# Mutating a minibinder against a CXXX repeat peptide modification system protein

A leucine on a loop marks one edge of this site on a CXXX repeat peptide modification system protein from Bacillota. Beside it, two target helices present leucines and isoleucines bordered by charged side chains. The structures and every shift in binding described here come from computation, with no measurement to confirm them.

Target: MSNEKVGIVSEQEKDEILNLYERKTALQELFSSLPCLNNDIAEIELIYEKIVADLGKTTVKLEHWWSEKARKYTWKSSANGSWKIDFNTNEIFLIKVE

Starting binder, 68 residues: MSREEIKEYIKIMKKFKSPEEALEFLIKQYRKAKEEDKDEFLVFIGFVAKDLRRYGYSPFFEVLESFL

The predicted pose of the binder on its target:
Amino acid sequence: MSNEKVGIVSEQEKDEILNLYERKTALQELFSSLPCLNNDIAEIELIYEKIVADLGKTTVKLEHWWSEKARKYTWKSSANGSWKIDFNTNEIFLIKVE
Amino acid sequence: MSREEIKEYIKIMKKFKSPEEALEFLIKQYRKAKEEDKDEFLVFIGFVAKDLRRYGYSPFFEVLESFL
């Protein structure tokens, strides 16, 4: 496994993707927690539908963010690798499995 | 949702005996929320669920004390 710094993003750009990631994580947690609740089944079903729709939109926005920034900054890419962001330093790393 | 609203909900949730009761309370508040606020309300409930799970085992009482 190799880990190479290939770029850096602005604080505003970092906040954009962090917010999307946090939203995704929160909604996934709610999705898994709902079956434990003593609420009306029909109501729970409606909430599931809203969660799934939101996660779909959030996932598209995440894909667009990565695509847009990769195009803007022309980060080094690899068929065997994926990009990761360090939210403390705003650095972009190319992670390859060897 | 405002920071003040979040603080008030957390204050009320400290009165409950279990994470499930706290989440059920928030779902009741979600029903009353304006339609324009509902999506962000669900995200807020998700954050609360994550924090309650993060403290792990059944320490609901201990979690309440940490917010005192």

The binder's second helix lies against that loop leucine, target Leu37, and reaches target Glu43 and Ile47. Its third helix covers target Leu27 and Leu30 and forms salt bridges with target Arg23, Glu29 and Lys50. Each mutant is made from, and compared with, the best binder so far, called the working design.

## L42D and A49K

Binder Leu42 packs against target Leu30, Ile47 and Lys50, while binder Ala49 grazes target Glu29 and Ser33. Computed binding goes down sharply, and no reliable pose emerges. Burying a carboxylate among hydrophobic side chains is probably costly, though the lysine may contribute.

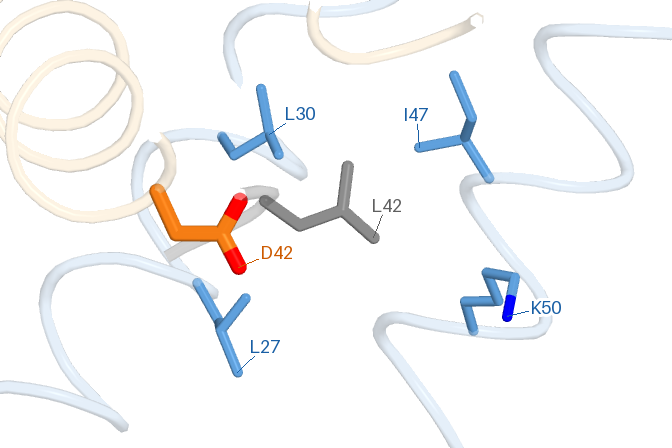
L42D overlaid on the earlier pose, with the old side chain gray, the new one orange, and target Leu27, Leu30, Ile47 and Lys50 blue. Dashes in these pictures mark polar contacts in a single prediction; some don't hold up in repeat predictions, and the text doesn't count them.

## A49Y and K50N

Binder Ala49 sits at the fringe of target Glu29 and Ser33, and binder Lys50 rests on that same glutamate. The pair is predicted to impair binding severely, leaving the placement uncertain. Tyrosine may be too large here, and asparagine removes a positive charge beside an acid.

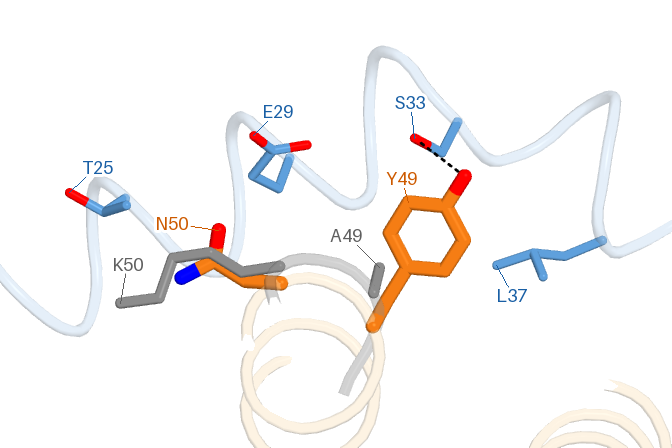
A49Y and K50N near target Thr25, Glu29, Ser33 and Leu37.

## E40W and R53Y

Both original residues form salt bridges, binder Glu40 with target Arg23 and binder Arg53 with target Glu29. The mutant is computed to be highly unfavorable, with no dependable pose. Either aromatic ring could be a poor match for its charged neighbor.

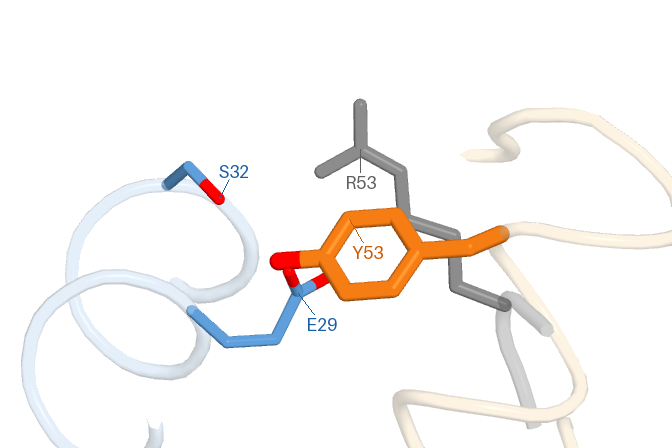
R53Y overlaid on the earlier pose, beside target Glu29 and Ser32.

## L23R and R53Q

Binder Leu23 packs on target Leu37, and binder Arg53 pairs with target Glu29. Computed binding drops steeply, and the complex cannot be modelled with confidence. A charge against the loop leucine is a plausible cause, although glutamine also gives up the ion pair.

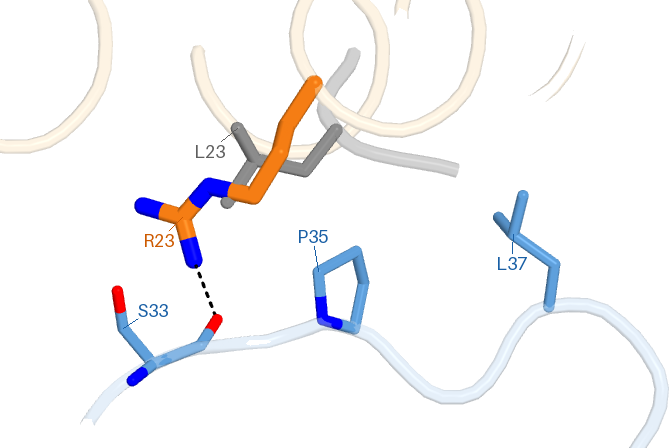
L23R near target Ser33, Pro35 and Leu37.

## E35A and E40R

These binder glutamates form salt bridges with target Lys50 and Arg23, respectively. Replacing them is predicted to impair binding greatly, and no clear pose results. Alanine removes one attraction, while arginine probably turns the other into a repulsion.

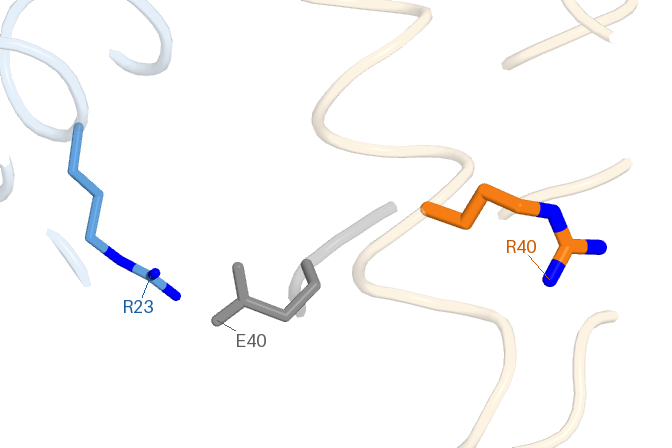
E40R overlaid on the earlier pose, with target Arg23.

## E20D and I45V

Binder Glu20 lies on target Leu37, and binder Ile45 on target Leu30. Computed binding is essentially unchanged, so the working design stays. Both shorter residues keep their partners, and binder Arg53 now also packs on target Glu29. Losing one carbon at each position seems tolerable when the chemistry is preserved.

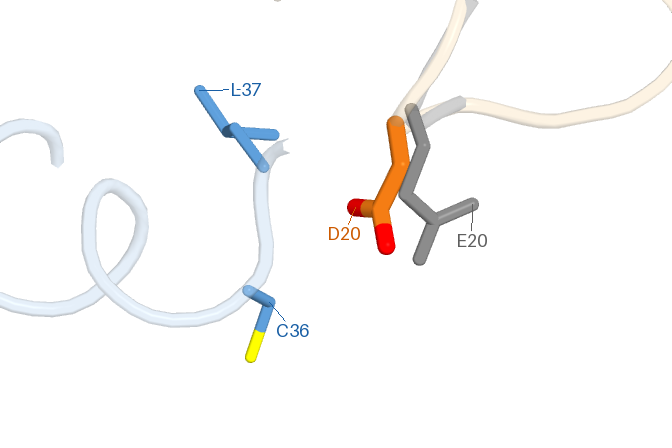
E20D beside target Cys36 and Leu37.

## G46W and F47G

Binder Gly46 lightly touches target Ala26, Glu29 and Leu30, while binder Phe47 packs on target Glu22 and Ala26. The result is far inferior by the score and lacks a trustworthy pose. Glycine probably lets the helices approach more closely than tryptophan can allow, and the new glycine could loosen the binder helix.

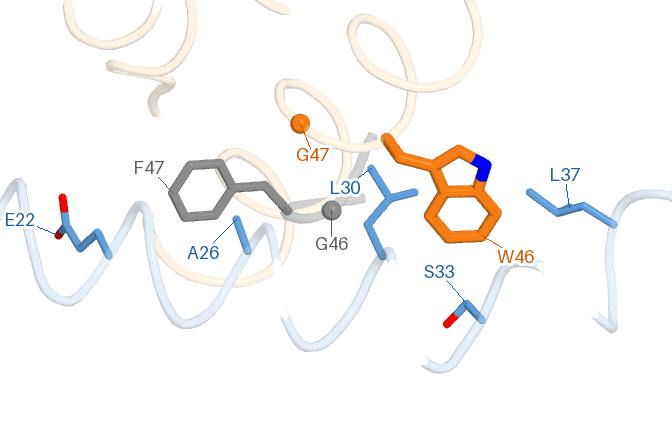
G46W and F47G among target Glu22, Ala26, Leu30, Ser33 and Leu37.

## E20F and E40Y

Binder Glu20 contacts target Leu37, and binder Glu40 pairs with target Arg23. Computed binding falls a long way, with no settled placement. Phenylalanine might seem a good partner for leucine, but any benefit is hidden in this pair. Every mutant that replaces Glu40 has so far fared badly, making it a suspect.

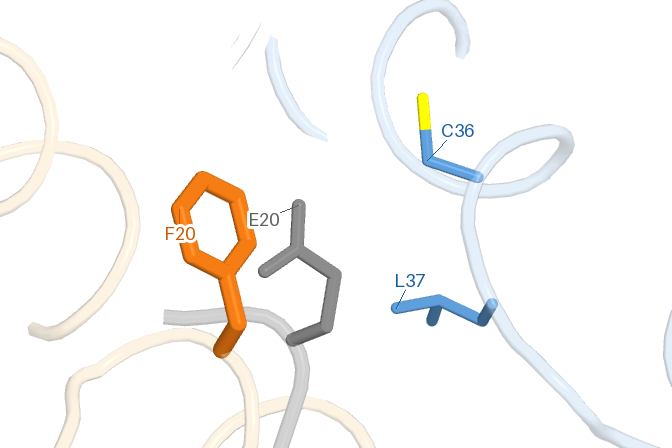
E20F overlaid on the earlier pose, near target Cys36 and Leu37.

## L23V and R53N

The starting contacts are binder Leu23 against target Leu37 and binder Arg53 bridging to target Glu29. The combination is computed to be strongly unfavorable. Yet valine still touches the leucine, and asparagine packs on and hydrogen-bonds to the glutamate. These contacts do not readily explain so large a loss.

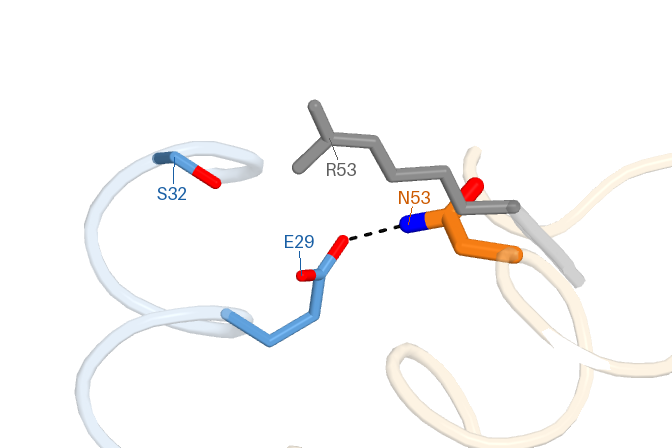
R53N with target Glu29 and Ser32.

## I27D and I45P

Binder Ile27 skims target Leu34, Leu37, Asn39, Glu43 and Ile47, while binder Ile45 packs on target Leu30. Binding is predicted to suffer badly, and no credible pose is found. Proline probably disrupts the third helix, and aspartate brings charge into a partly hydrophobic spot next to another acid.

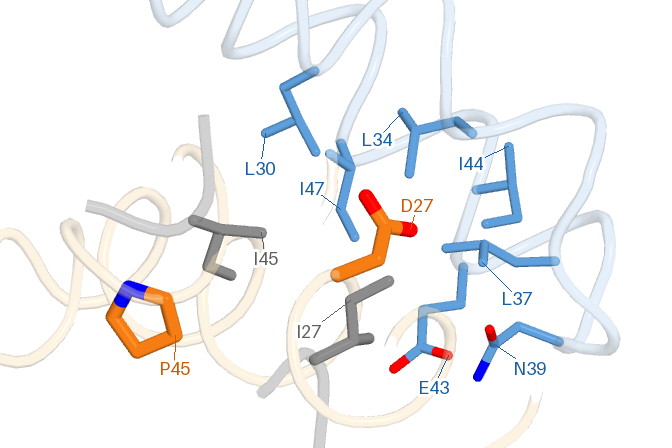
I27D and I45P overlaid on the earlier pose, with target Leu30, Leu34, Leu37, Asn39, Glu43, Ile44 and Ile47.

## E24M and R31W

Binder Glu24 packs on target Leu37 and Asn38 and hydrogen-bonds to the latter's backbone, while binder Arg31 forms a salt bridge with target Glu43. Computed binding goes down. Methionine retains only Leu37, and tryptophan spreads over target Glu43, Leu46 and Ile47. Binder Leu42 gains hydrophobic contacts, but binder Asp39 loses its bridge to target Lys50. The added packing apparently cannot repay the lost polar interactions.

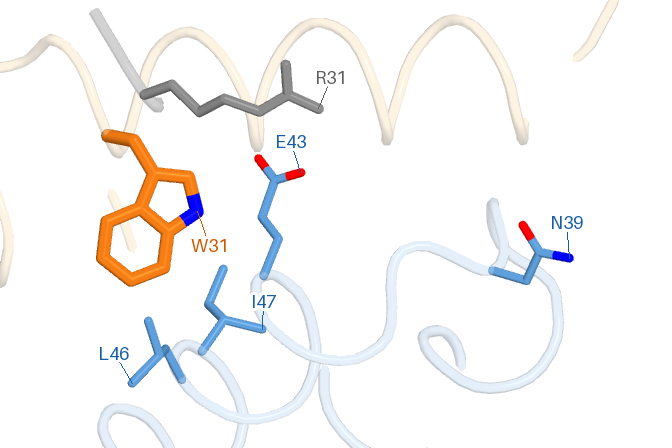
R31W against target Asn39, Glu43, Leu46 and Ile47.

## E40Y and R53K

Binder Glu40 and Arg53 pair with target Arg23 and Glu29, respectively. This mutant is computed to be much less favorable, and its pose is unreliable. Since lysine preserves the charge, suspicion falls more heavily on the tyrosine.

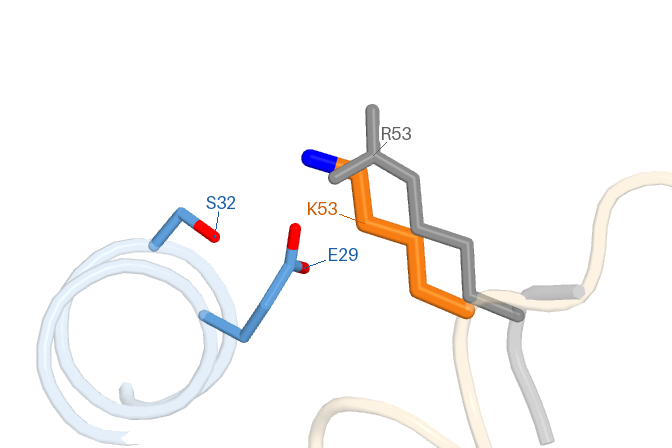
R53K near target Glu29 and Ser32.

## L42V and R53Y

Binder Leu42 sits against target Leu30, Ile47 and Lys50, and binder Arg53 bridges to target Glu29. Computed binding holds about level, and neither mutation is kept. Valine trades target Leu30 for Leu27, while tyrosine only brushes target Glu29 and Ser33. Binder Glu40 loses its salt bridge, but binder Lys28 gains one with target Glu43, which may compensate. The Arg53 bridge is evidently dispensable here, which points toward E40W in the earlier R53Y mutant.

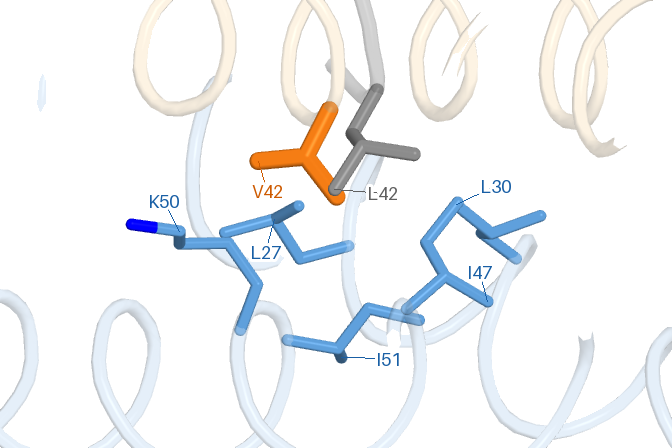
L42V among target Leu27, Leu30, Ile47, Lys50 and Ile51.

## I27V and R53K

Binder Ile27 makes only glancing contact around the target loop, Glu43 and Ile47, and binder Arg53 pairs with target Glu29. Computed binding goes up, and this mutant becomes the working design. Valine packs on target Asn39 and Ile47, and lysine both packs on and bridges to Glu29.

Binder Tyr30 adds target Leu46 and Lys50 to its contacts, and binder Leu42 shifts from target Leu30 to Leu27, while binder Asp39 and Glu40 lose their salt bridges. The smaller valine may let the helix settle closer, though neither mutation can take sole credit.

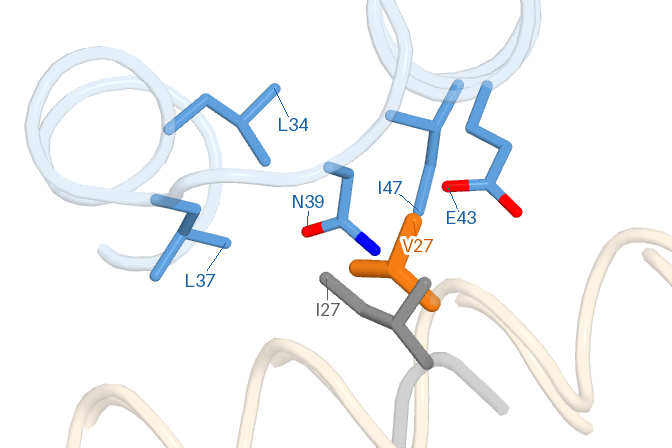
I27V with target Leu34, Leu37, Asn39, Glu43 and Ile47.

## E35R and F47L

Binder Glu35 pairs with target Lys50, and binder Phe47 lies on target Glu22 and Ala26. The changes are predicted to impair binding heavily, and the placement becomes doubtful. Arginine facing lysine suggests repulsion, although the loss of the ring is not tested separately.

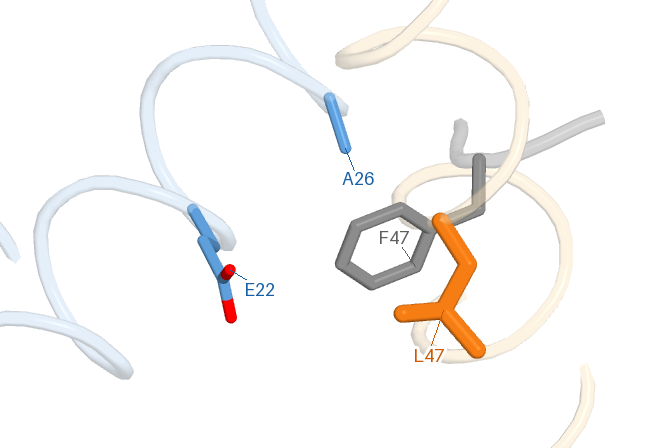
F47L overlaid on the earlier pose, near target Glu22 and Ala26.

## Y30F and F47N

Binder Tyr30 packs on target Leu46, Ile47 and Lys50, and binder Phe47 on target Glu22 and Ala26. The pair is predicted to improve binding, and both mutations are carried forward. Phenylalanine keeps the tyrosine's partners, while asparagine hardly reaches Ala26. Binder Lys28 gains a salt bridge with target Glu43, and binder Leu42 reaches target Asp54.

Dropping the hydroxyl may suit this largely nonpolar patch. The ring at binder position 47 proves expendable, suggesting that G46W and E35R drove the earlier losses.

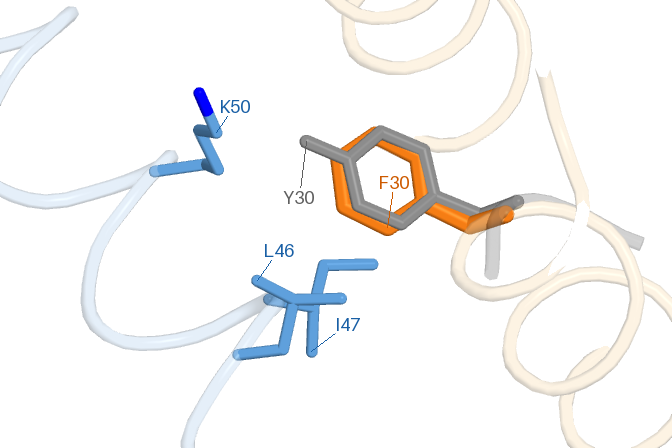
Y30F against target Leu46, Ile47 and Lys50.

## R31K and E35Q

Binder Arg31 now packs on target Glu43 and Leu46, while binder Glu35 bridges to target Lys50. Computed binding barely moves, and the working design stands. Lysine keeps the same packing, but glutamine makes only faint contact with Lys50. A neutral polar residue thus seems acceptable in place of this acid.

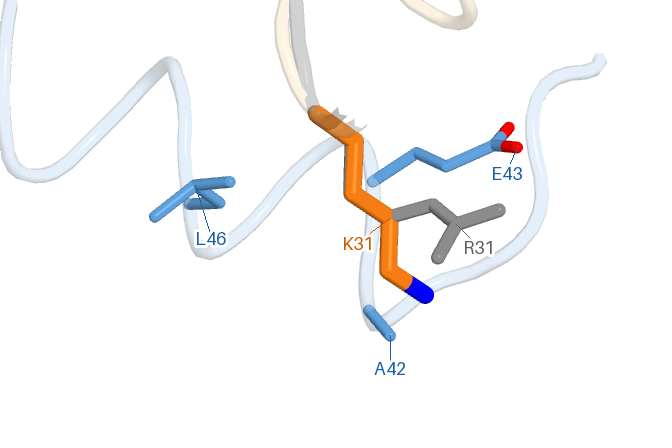
R31K beside target Ala42, Glu43 and Leu46.

## P19A and R31K

Binder Pro19 has no consistent contact with the target, and binder Arg31 rests on target Glu43 and Leu46. The mutant is computed to be neutral and is not adopted. Alanine also stays clear of the target, and lysine again preserves the packing, so either long basic side chain appears to serve.

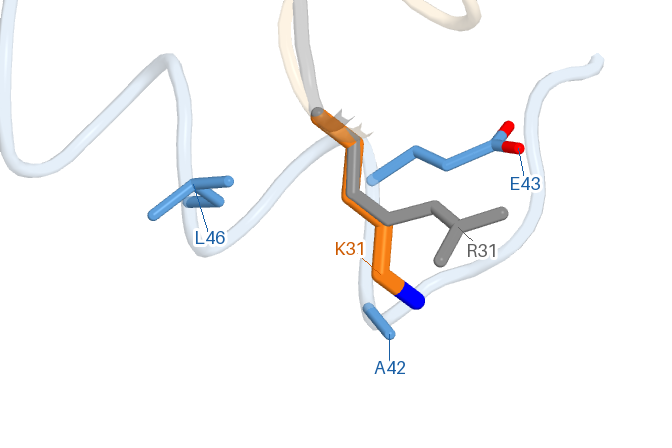
R31K with target Ala42, Glu43 and Leu46.

## E24S and N47Q

Binder Glu24 packs along target Leu37, Asn38 and Asn39, hydrogen-bonding to both asparagines, while binder Asn47 just grazes target Ala26. Predicted binding is about the same, so the working design is retained. Serine gives up the packing but hydrogen-bonds to Asn39, and glutamine remains marginal. Binder Lys50 gains a hydrogen bond to target Thr25. Keeping polar links to the loop may matter more than side-chain length.

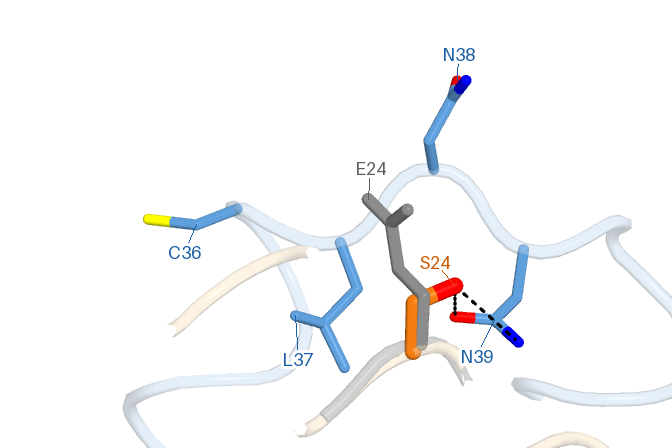
E24S along target Cys36, Leu37, Asn38 and Asn39.

## What this target wants from a binder

The best design carries I27V, Y30F, F47N and R53K. It is predicted to bind better than the starting design, with a confidently modelled interface.

Final binder: MSREEIKEYIKIMKKFKSPEEALEFLVKQFRKAKEEDKDEFLVFIGNVAKDLKRYGYSPFFEVLESFL

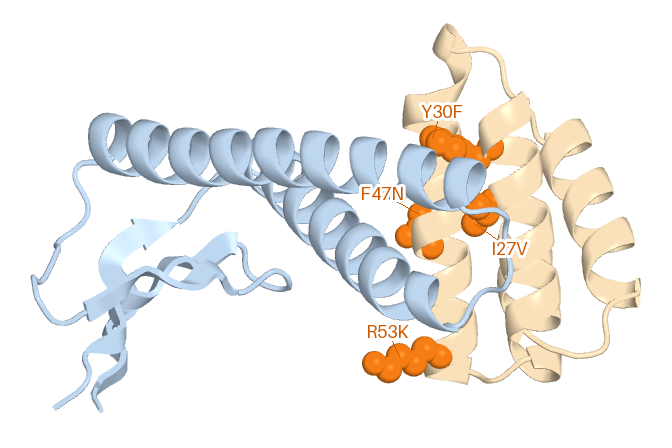
The final complex, with the target pale blue, the binder pale orange, and side chains that differ from the start as orange spheres.

The predictions favor a hydrophobic center of modest bulk. Binder Val27, Phe30 and Leu42 gather around target Ile47, binder Ile45 and Ala49 meet target Leu30, and binder Leu23 covers target Leu37. Binder positions 46 and 49 are probably best kept small.

Around this center, the models favor a hydrogen-bonding residue at binder position 24 for the loop asparagines, basic residues at 28 and 31 near target Glu43, and lysines at 50 and 53 beside target Glu29. Binder position 35 accepts glutamate or glutamine opposite target Lys50, and position 47 needs no ring. Binder Glu40 is safest left alone: its salt bridge is dispensable, yet every mutant with a bulky or basic replacement fares badly.

The predictions argue against charges in the hydrophobic center, proline within the third helix, large rings where the helices approach closely, and positive residues facing target Arg23 or Lys50. Because the mutations come in pairs, these preferences at individual positions remain inferences.